The target is a protein annotated as a transcriptional regulator.

Target sequence: MSDVVKVVIGDRLGKGQAVARGVEAAGGVAILIPGMAADLRVGDVMHSEQADLGIAFCGSGGAGALMAANKYGYKVEHHLRSVEAGVTALRNGARVLGFGFLDTEELGRRLVEEYRRLKAEGKT

Starting minibinder sequence: SLIEEYRSALKILEKLIKKFTKQKVEAEKSGNTERARALEELIVALKAKYDFTFEELEEEIEKNQ

The two are predicted to dock like this:
């Protein structure tokens, strides 16, 4: 039951379909938040769905990730600019990741793969 | 419409900025400097998002004229 990685995705313009496809291609479950300003709701949806990861496409400011940290105490990193930076953030313990732009299948796939590796190592 | 969605987002951001500004003032009054600093970072991020969203709204209005 808990071996499936559940990932919440919130894009400020209601996008996120590519990263959701990447999550699913890696065997994860994508919860894509619809609508404008969806990045601000990532923390809320993570909390209610008991999701493993949150991805917020916040633009330049990181507001969605910071909202999640402020409201629920999630460990967050924002201003992430590459797939590798996202993978590193997971290794550092972050579970809500704020990107300006990187709504790609590669991002979704790589984050699920890395989270699964961390879980197998007992680091989640 | 997209214009209405942008306006709705701006209203949400305005309410959040006001809310967290009040919380920051309270944290400062109670001496909770860590929380005040975290709230300031969030407020700055929300204001930047407001400005960017406002610019996008203006572009969308111009595009529909």
């Amino acid at each position: 039951m808990s071996d499936v990685v559940k990932v919440v995705i919130g894009d400020r313009l209601g996008k996120g379909q590519a990263v959701a496809r990447g999550v699913e291609a890696a065997g994860g479950v994508a919860i894509l938040i619809p609508g404008m300003a969806a990045d601000l709701r990532v923390g809320d949806v993570m909390h209610s769905e008991q999701a493993d990861l949150g991805i917020a496409f916040c633009g330049s400011g990181g507001a969605g990730a910071l909202m999640a940290a402020n409201k629920y105490g999630y460990k967050v990193e924002h201003h992430l600019r590459s797939v590798e930076a996202g993978v590193t953030a997971l290794r550092n313990g972050a579970r809500v990741l704020g990107f300006g732009f990187l709504d790609t299948e590669e991002l979704g796939r790589r984050l699920v793969e890395e989270y699964r590796r961390l879980k197998a190592e007992g680091k989640t | 419409s997209l214009i209405e969605e942008y306006r709705s987002a701006l209203k949400i951001l305005e309410k959040l900025i006001k809310k967290f500004t009040k919380q920051k003032v309270e944290a400062e009054k109670s001496g909770n400097t860590e929380r005040a600093r975290a709230l300031e970072e969030l407020i700055v991020a929300l204001k930047a998002k407001y400005d960017f969203t406002f610019e996008e709204l203006e572009e969308e209005i111009e595009k529909n004229q």

All structures here are predicted, and every verdict on binding is computed from them rather than measured.

The first trial makes K22R in the binder, and predicted binding is essentially unchanged. Neither lysine nor arginine makes a steady target contact from this position in helix 1, so the swap has little to act on. The starting design remains the parent sequence, which is replaced only when a variant improves on it.

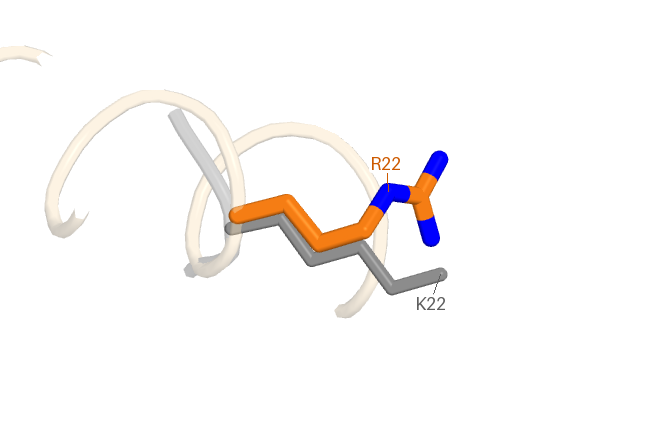
K22R, with no target residue near enough to draw; close-ups show old side chains in gray, new ones in orange and target residues in blue. The close-ups each come from a single predicted structure, whose polar contacts are dashed; the text counts only contacts that most of the models share.

The next trial, E5D, also leaves predicted binding about the same. The shorter aspartate in helix 1 rests against target M36 as glutamate does, suggesting that this contact tolerates some variation in length. E5 stays.

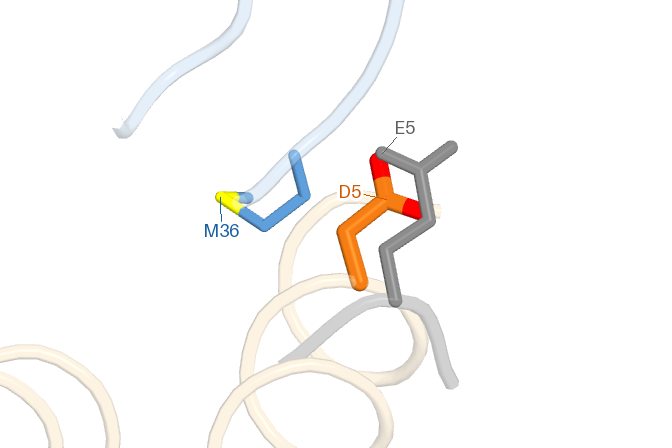
E5D beside target M36.

E41M/E56D, both in helix 2, is predicted to bind more weakly. Binder E41 packs against target L66 and hydrogen-bonds to target H78, whereas methionine only grazes them and loses the bond. D56 preserves the salt bridge to target R12. Position 41 is thus the likelier cause, although the pair does not isolate it.

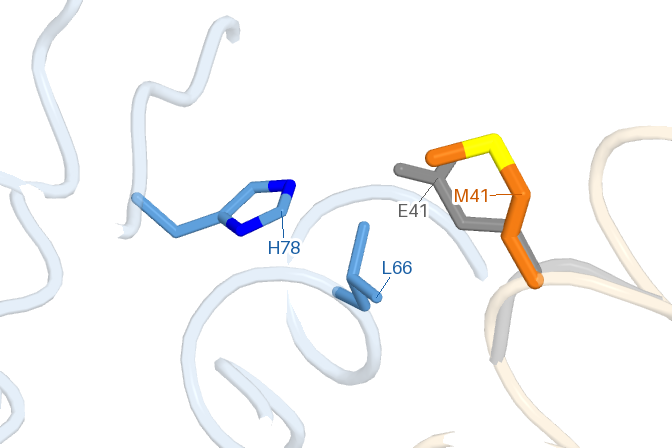
E41M with target L66 and H78.

The calculation disfavors L13Q/R35D. Binder L13 in helix 1 lightly touches target L40, and binder R35 in helix 2 lightly touches target N70; neither replacement holds a steady contact. Losing a hydrophobic side chain or reversing a charge could each matter, but these faint contacts explain little.

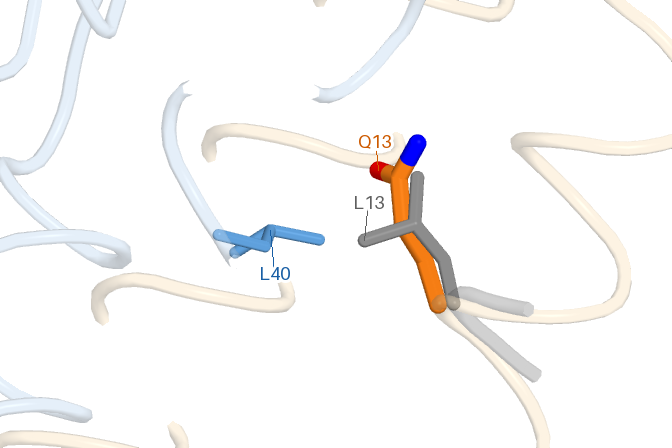
L13Q near target L40.

With L42F, predicted binding is reduced. Phenylalanine in helix 2 meets the same target residues as leucine, L66, M67 and N70, but binder F20 loses its packing on target M67 and binder L46 loses target A63. The rigid ring may alter how the binder sits against this target helix.

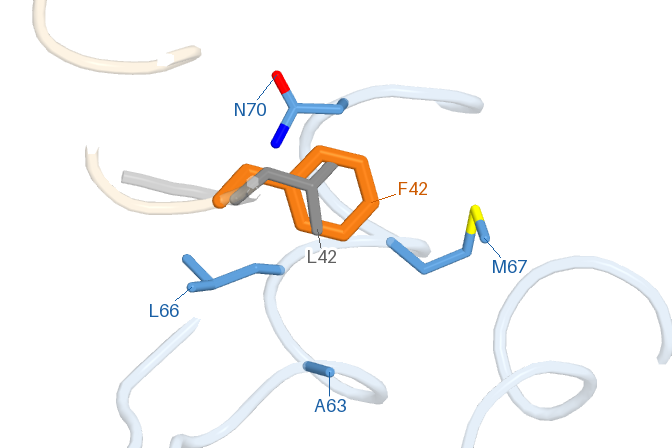
L42F among target A63, L66, M67 and N70.

L46D is expected to be a much weaker binder. In the parent sequence, L46 on helix 2 packs against target A63; with aspartate, the complex cannot be modelled with confidence. A plausible reason is the cost of stripping water from a charged group in nonpolar surroundings.

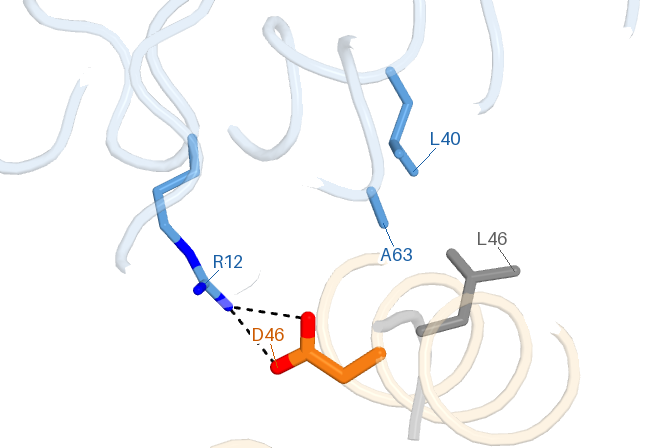
L46D with target R12, L40 and A63.

Y6V reduces predicted binding. The tyrosine, early in helix 1, lies against target M36, which valine scarcely reaches. Aromatic rings pair well with methionine, and the short, branched side chain probably covers too little of it.

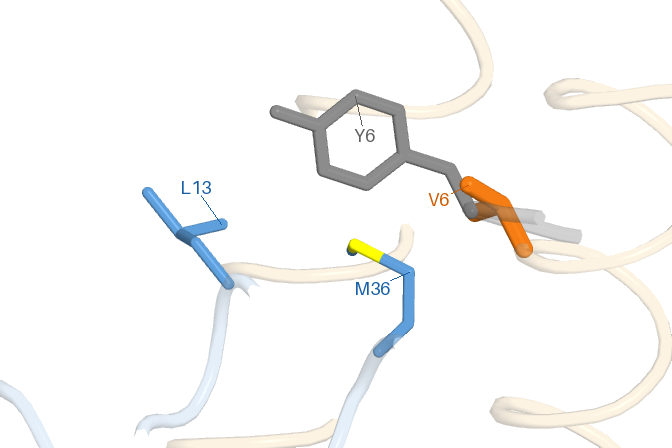
Y6V with target L13 and M36.

A45Y/E56D is disfavored by the calculation. Binder A45 in helix 2 sits against target G61 and A63. Tyrosine spreads over target S60, G62, A63, L66, H78 and H79, hydrogen-bonding to H79, while D56 retains the salt bridge to target R12.

Elsewhere, binder K49 gains packing on target C58 and binder T53 a hydrogen bond to target R12, but binder L46 loses target A63. The added contacts bring no net benefit, perhaps because the ring hinders a close approach to the glycine-rich target loop. A contribution from E56D cannot be excluded.

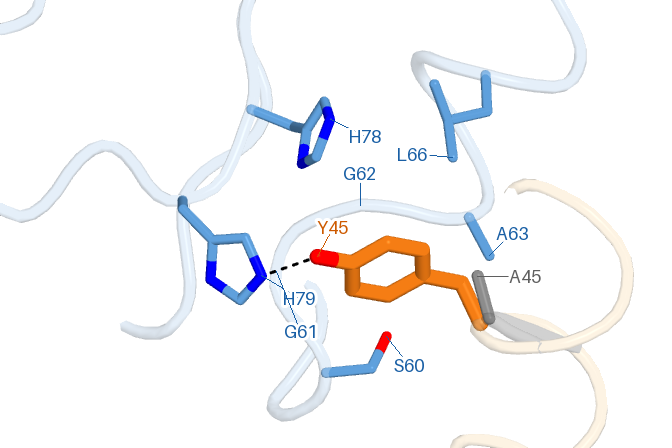
A45Y with target S60, G61, G62, A63, L66, H78 and H79.

L39A/E56Y, in helix 2, is predicted to bind more weakly. Binder position 39 only brushes target N70 with either side chain. Y56 exchanges the salt bridge to target R12 for packing on target L13, while binder L46 and F52 lose target A63 and R12, respectively. Loss of the charge pair is a reasonable explanation, though L39A may contribute.

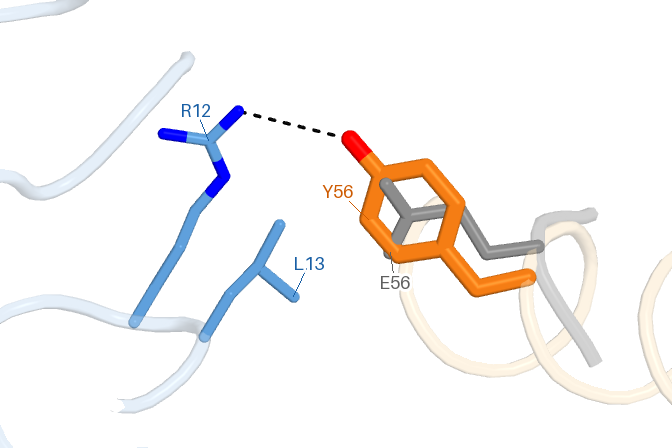
E56Y with target R12 and L13.

I12L/K49Q improves predicted binding and becomes the parent sequence. In helix 1, binder I12 skims target L40, and leucine skims both L40 and A37. In helix 2, binder K49 forms a salt bridge with target D39 and packs on target L40; glutamine instead hydrogen-bonds to D39. Binder A9 gains packing on target M36 as binder E5 loses it, and binder T53 gains a hydrogen bond to target R12.

A neutral amide is cheaper to bury than a charge, and leucine suits a helix better than isoleucine. Either could help, and neither mutation can be credited alone.

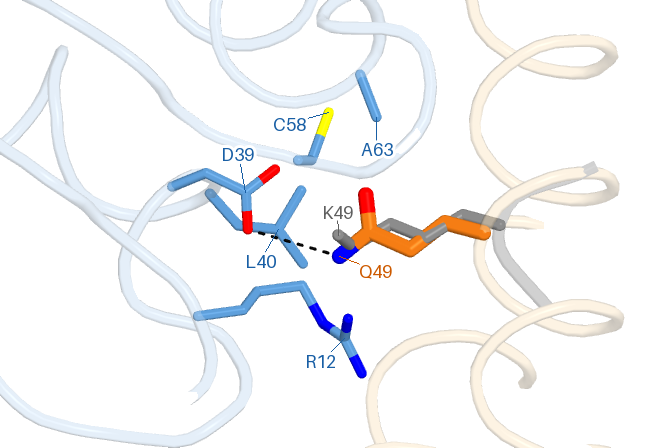
K49Q with target R12, D39, L40, C58 and A63.

Against this new parent sequence, L2F/L42M is expected to be a weaker binder. At the start of helix 1, phenylalanine turns a glancing contact with target M36 into full packing. M42 keeps target L66, M67 and N70, but binder F20 loses target M67. Flexible methionine may fit less snugly than leucine, though the effects of the two mutations are not separated.

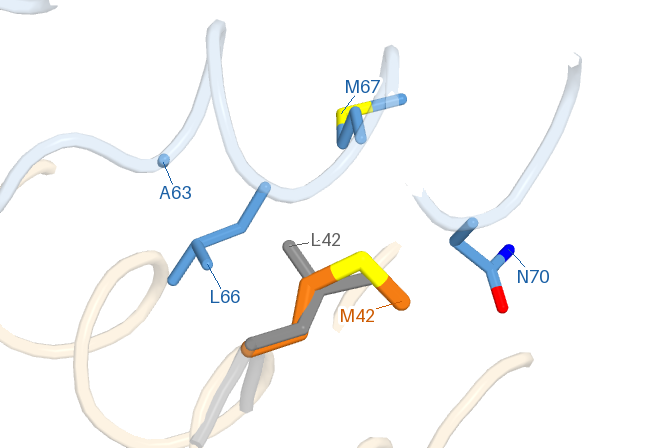
L42M among target A63, L66, M67 and N70.

With L16A/E41Y, predicted binding is greatly reduced. Binder L16 in helix 1 packs against target M67, which alanine hardly touches. Y41 retains packing on target L66 and a hydrogen bond to target H78, and adds packing on H78. The lost hydrophobic cover at position 16 is the more evident suspect, but the bulky tyrosine may also carry a cost.

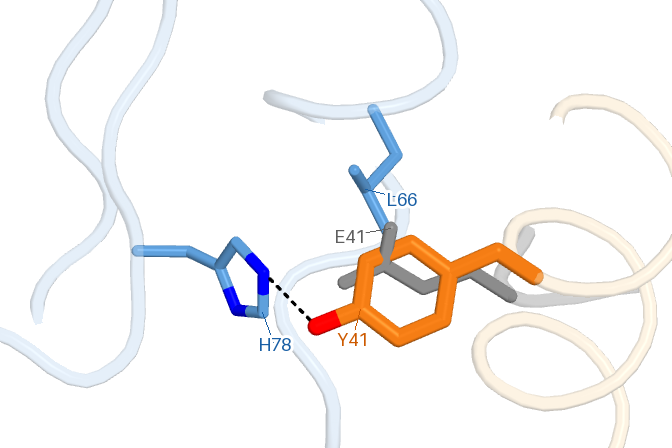
E41Y with target L66 and H78.

The calculation strongly disfavors L42Y/A45Y. The original binder residues pack against target L66, M67 and N70 from position 42 and target A63 from position 45, whereas the variant has no reliably predicted placement. Two large rings a helical turn apart probably overcrowd this face, consistent with the earlier aromatic trials at both positions.

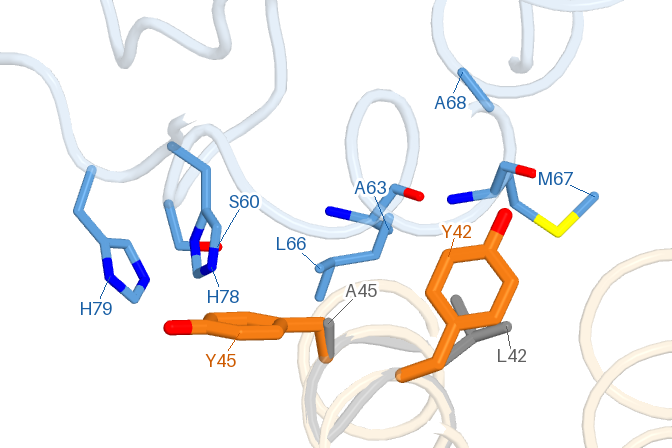
L42Y/A45Y overlaid on the parent sequence's pose, with target S60, A63, L66, M67, A68, H78 and H79.

K11R/K18R leaves predicted binding effectively unchanged. Both helix 1 positions keep their positive charge, and neither has a steady target contact before or after. The lysines are retained.

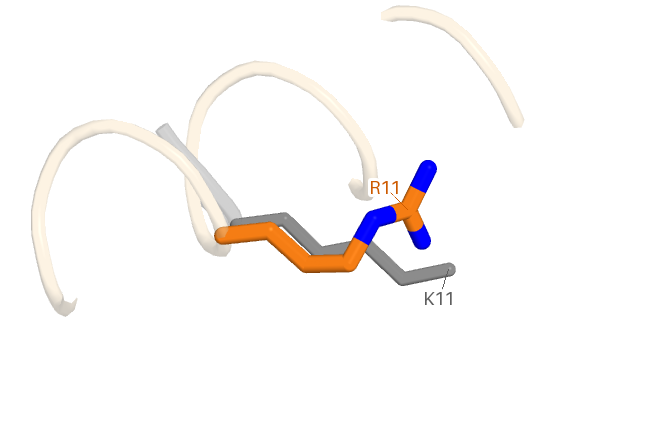
K11R, with no target residue near enough to draw.

R35W is predicted to bind more weakly. The binder's arginine just reaches target N70, while tryptophan finds no steady partner. So marginal a contact hardly explains the result. The earlier variant containing R35D also lost ground, so arginine may help through its charge or by supporting helix 2.

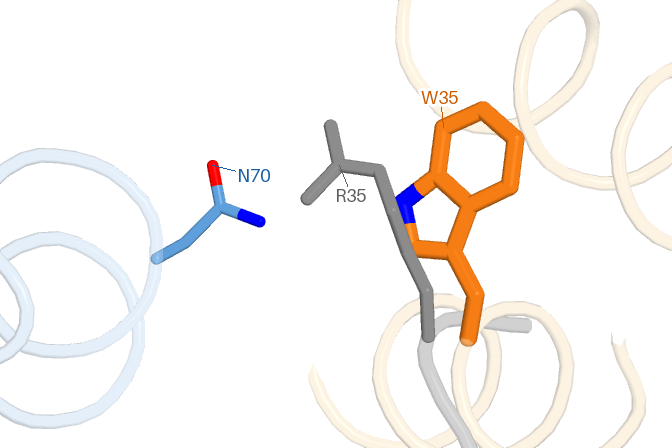
R35W near target N70.

F20N is favored by the calculation and is carried into the parent sequence. Phenylalanine in helix 1 packs on target M67, whereas asparagine makes no steady target contact. The contacts do not explain the gain, though removing the ring might let neighboring side chains settle better. The result also cautions against blaming the earlier position 42 outcomes on the lost F20 contact alone.

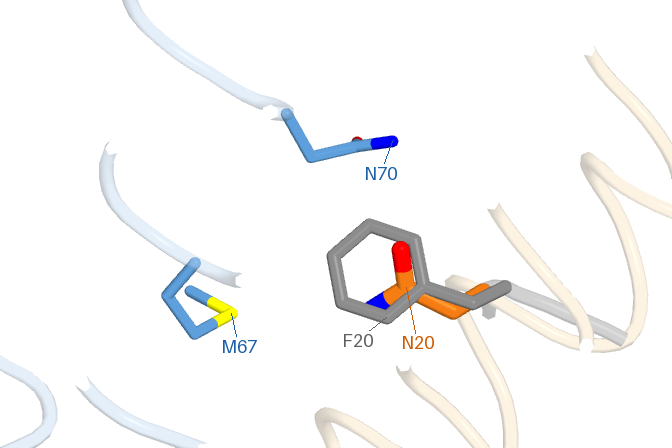
F20N with target M67 and N70.

Q23N/L42M is expected to be a far weaker binder. Position 23 in helix 1 has no steady target contact in either form, and M42 meets target L66, M67 and N70 just as leucine does, so the contacts leave the drop unexplained. Both variants containing L42M fare worse, hinting at a preference for leucine's shape, but asparagine could also destabilize the helix.

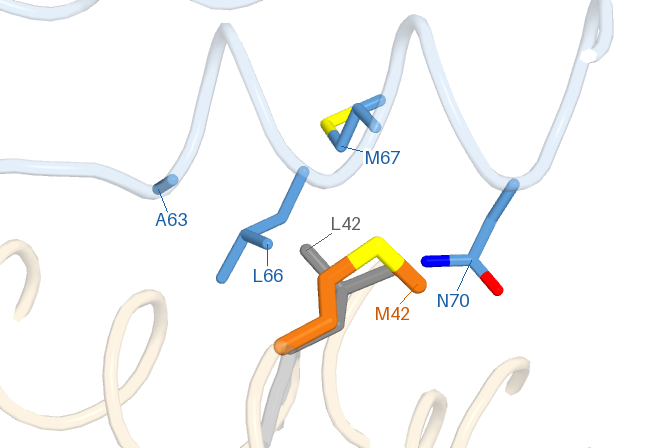
L42M with target A63, L66, M67 and N70.

A45M sharply reduces predicted binding. Binder A45 nestles against target G61 and A63; methionine loses G61 and extends across target S60, G62, A63 and L66. This single mutation supports the inference from the tyrosine variants: a small side chain lets helix 2 lie close to the target loop.

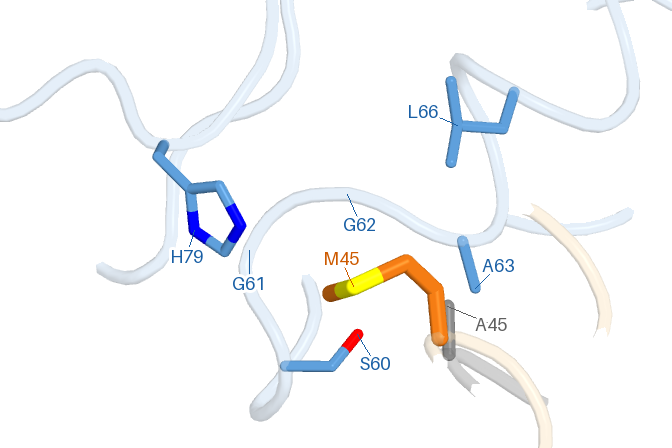
A45M with target S60, G61, G62, A63, L66 and H79.

F52Y/T53A is predicted to bind more tightly and becomes the parent sequence. In helix 2, binder F52 by now packs on target S60, and tyrosine makes a hydrogen bond to that residue. Binder T53 gives up its hydrogen bond to target R12, which alanine only grazes. The new hydroxyl and alanine's preference for helices are both plausible contributors, and the trial cannot distinguish them.

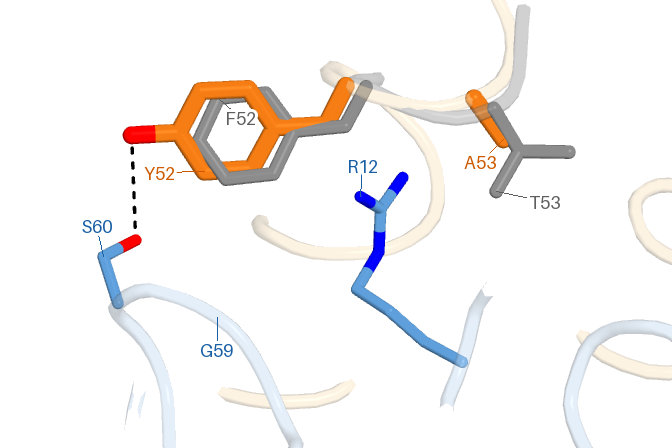
F52Y/T53A with target R12, G59 and S60.

The best design overall carries I12L/F20N/K49Q/F52Y/T53A. It has a confidently modelled interface and is predicted to bind much more tightly than the starting design.

Final sequence: SLIEEYRSALKLLEKLIKKNTKQKVEAEKSGNTERARALEELIVALKAQYDYAFEELEEEIEKNQ

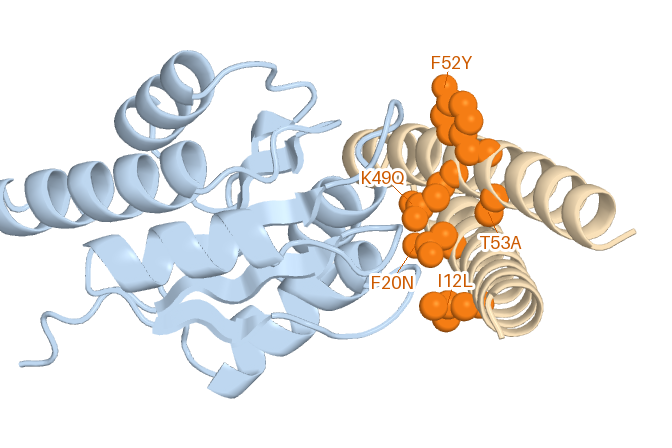
The final complex, with the target in pale blue, the binder in pale orange and side chains that differ from the start as orange spheres.

For this target, the predictions favor a closely fitted hydrophobic surface with a few polar partners. On binder helix 1, E5, Y6 and A9 cover target M36, with the ring at position 6 preferred over valine. Binder L12, L13 and L16 cover target L40, and L16 also reaches target M67. At binder position 20, asparagine is favored over phenylalanine despite making no steady contact.

On helix 2, the calculation prefers leucine at position 42 against target L66, M67 and N70, and a small alanine at 45 against target G61 and A63. It also favors keeping binder L46 nonpolar and retaining E41, beside target L66, and R35. The polar partners are binder Q49 for target D39, Y52 for target S60 and E56 for target R12, although each is supported only by trials with paired mutations.

The predictions argue against bulk at binder position 45, aromatic rings at 42 and a negative charge at 46, and less directly against shrinking L16 or removing the charge at 56. Conservative swaps away from the interface mostly change little, and extra contacts do not by themselves make a stronger predicted binder.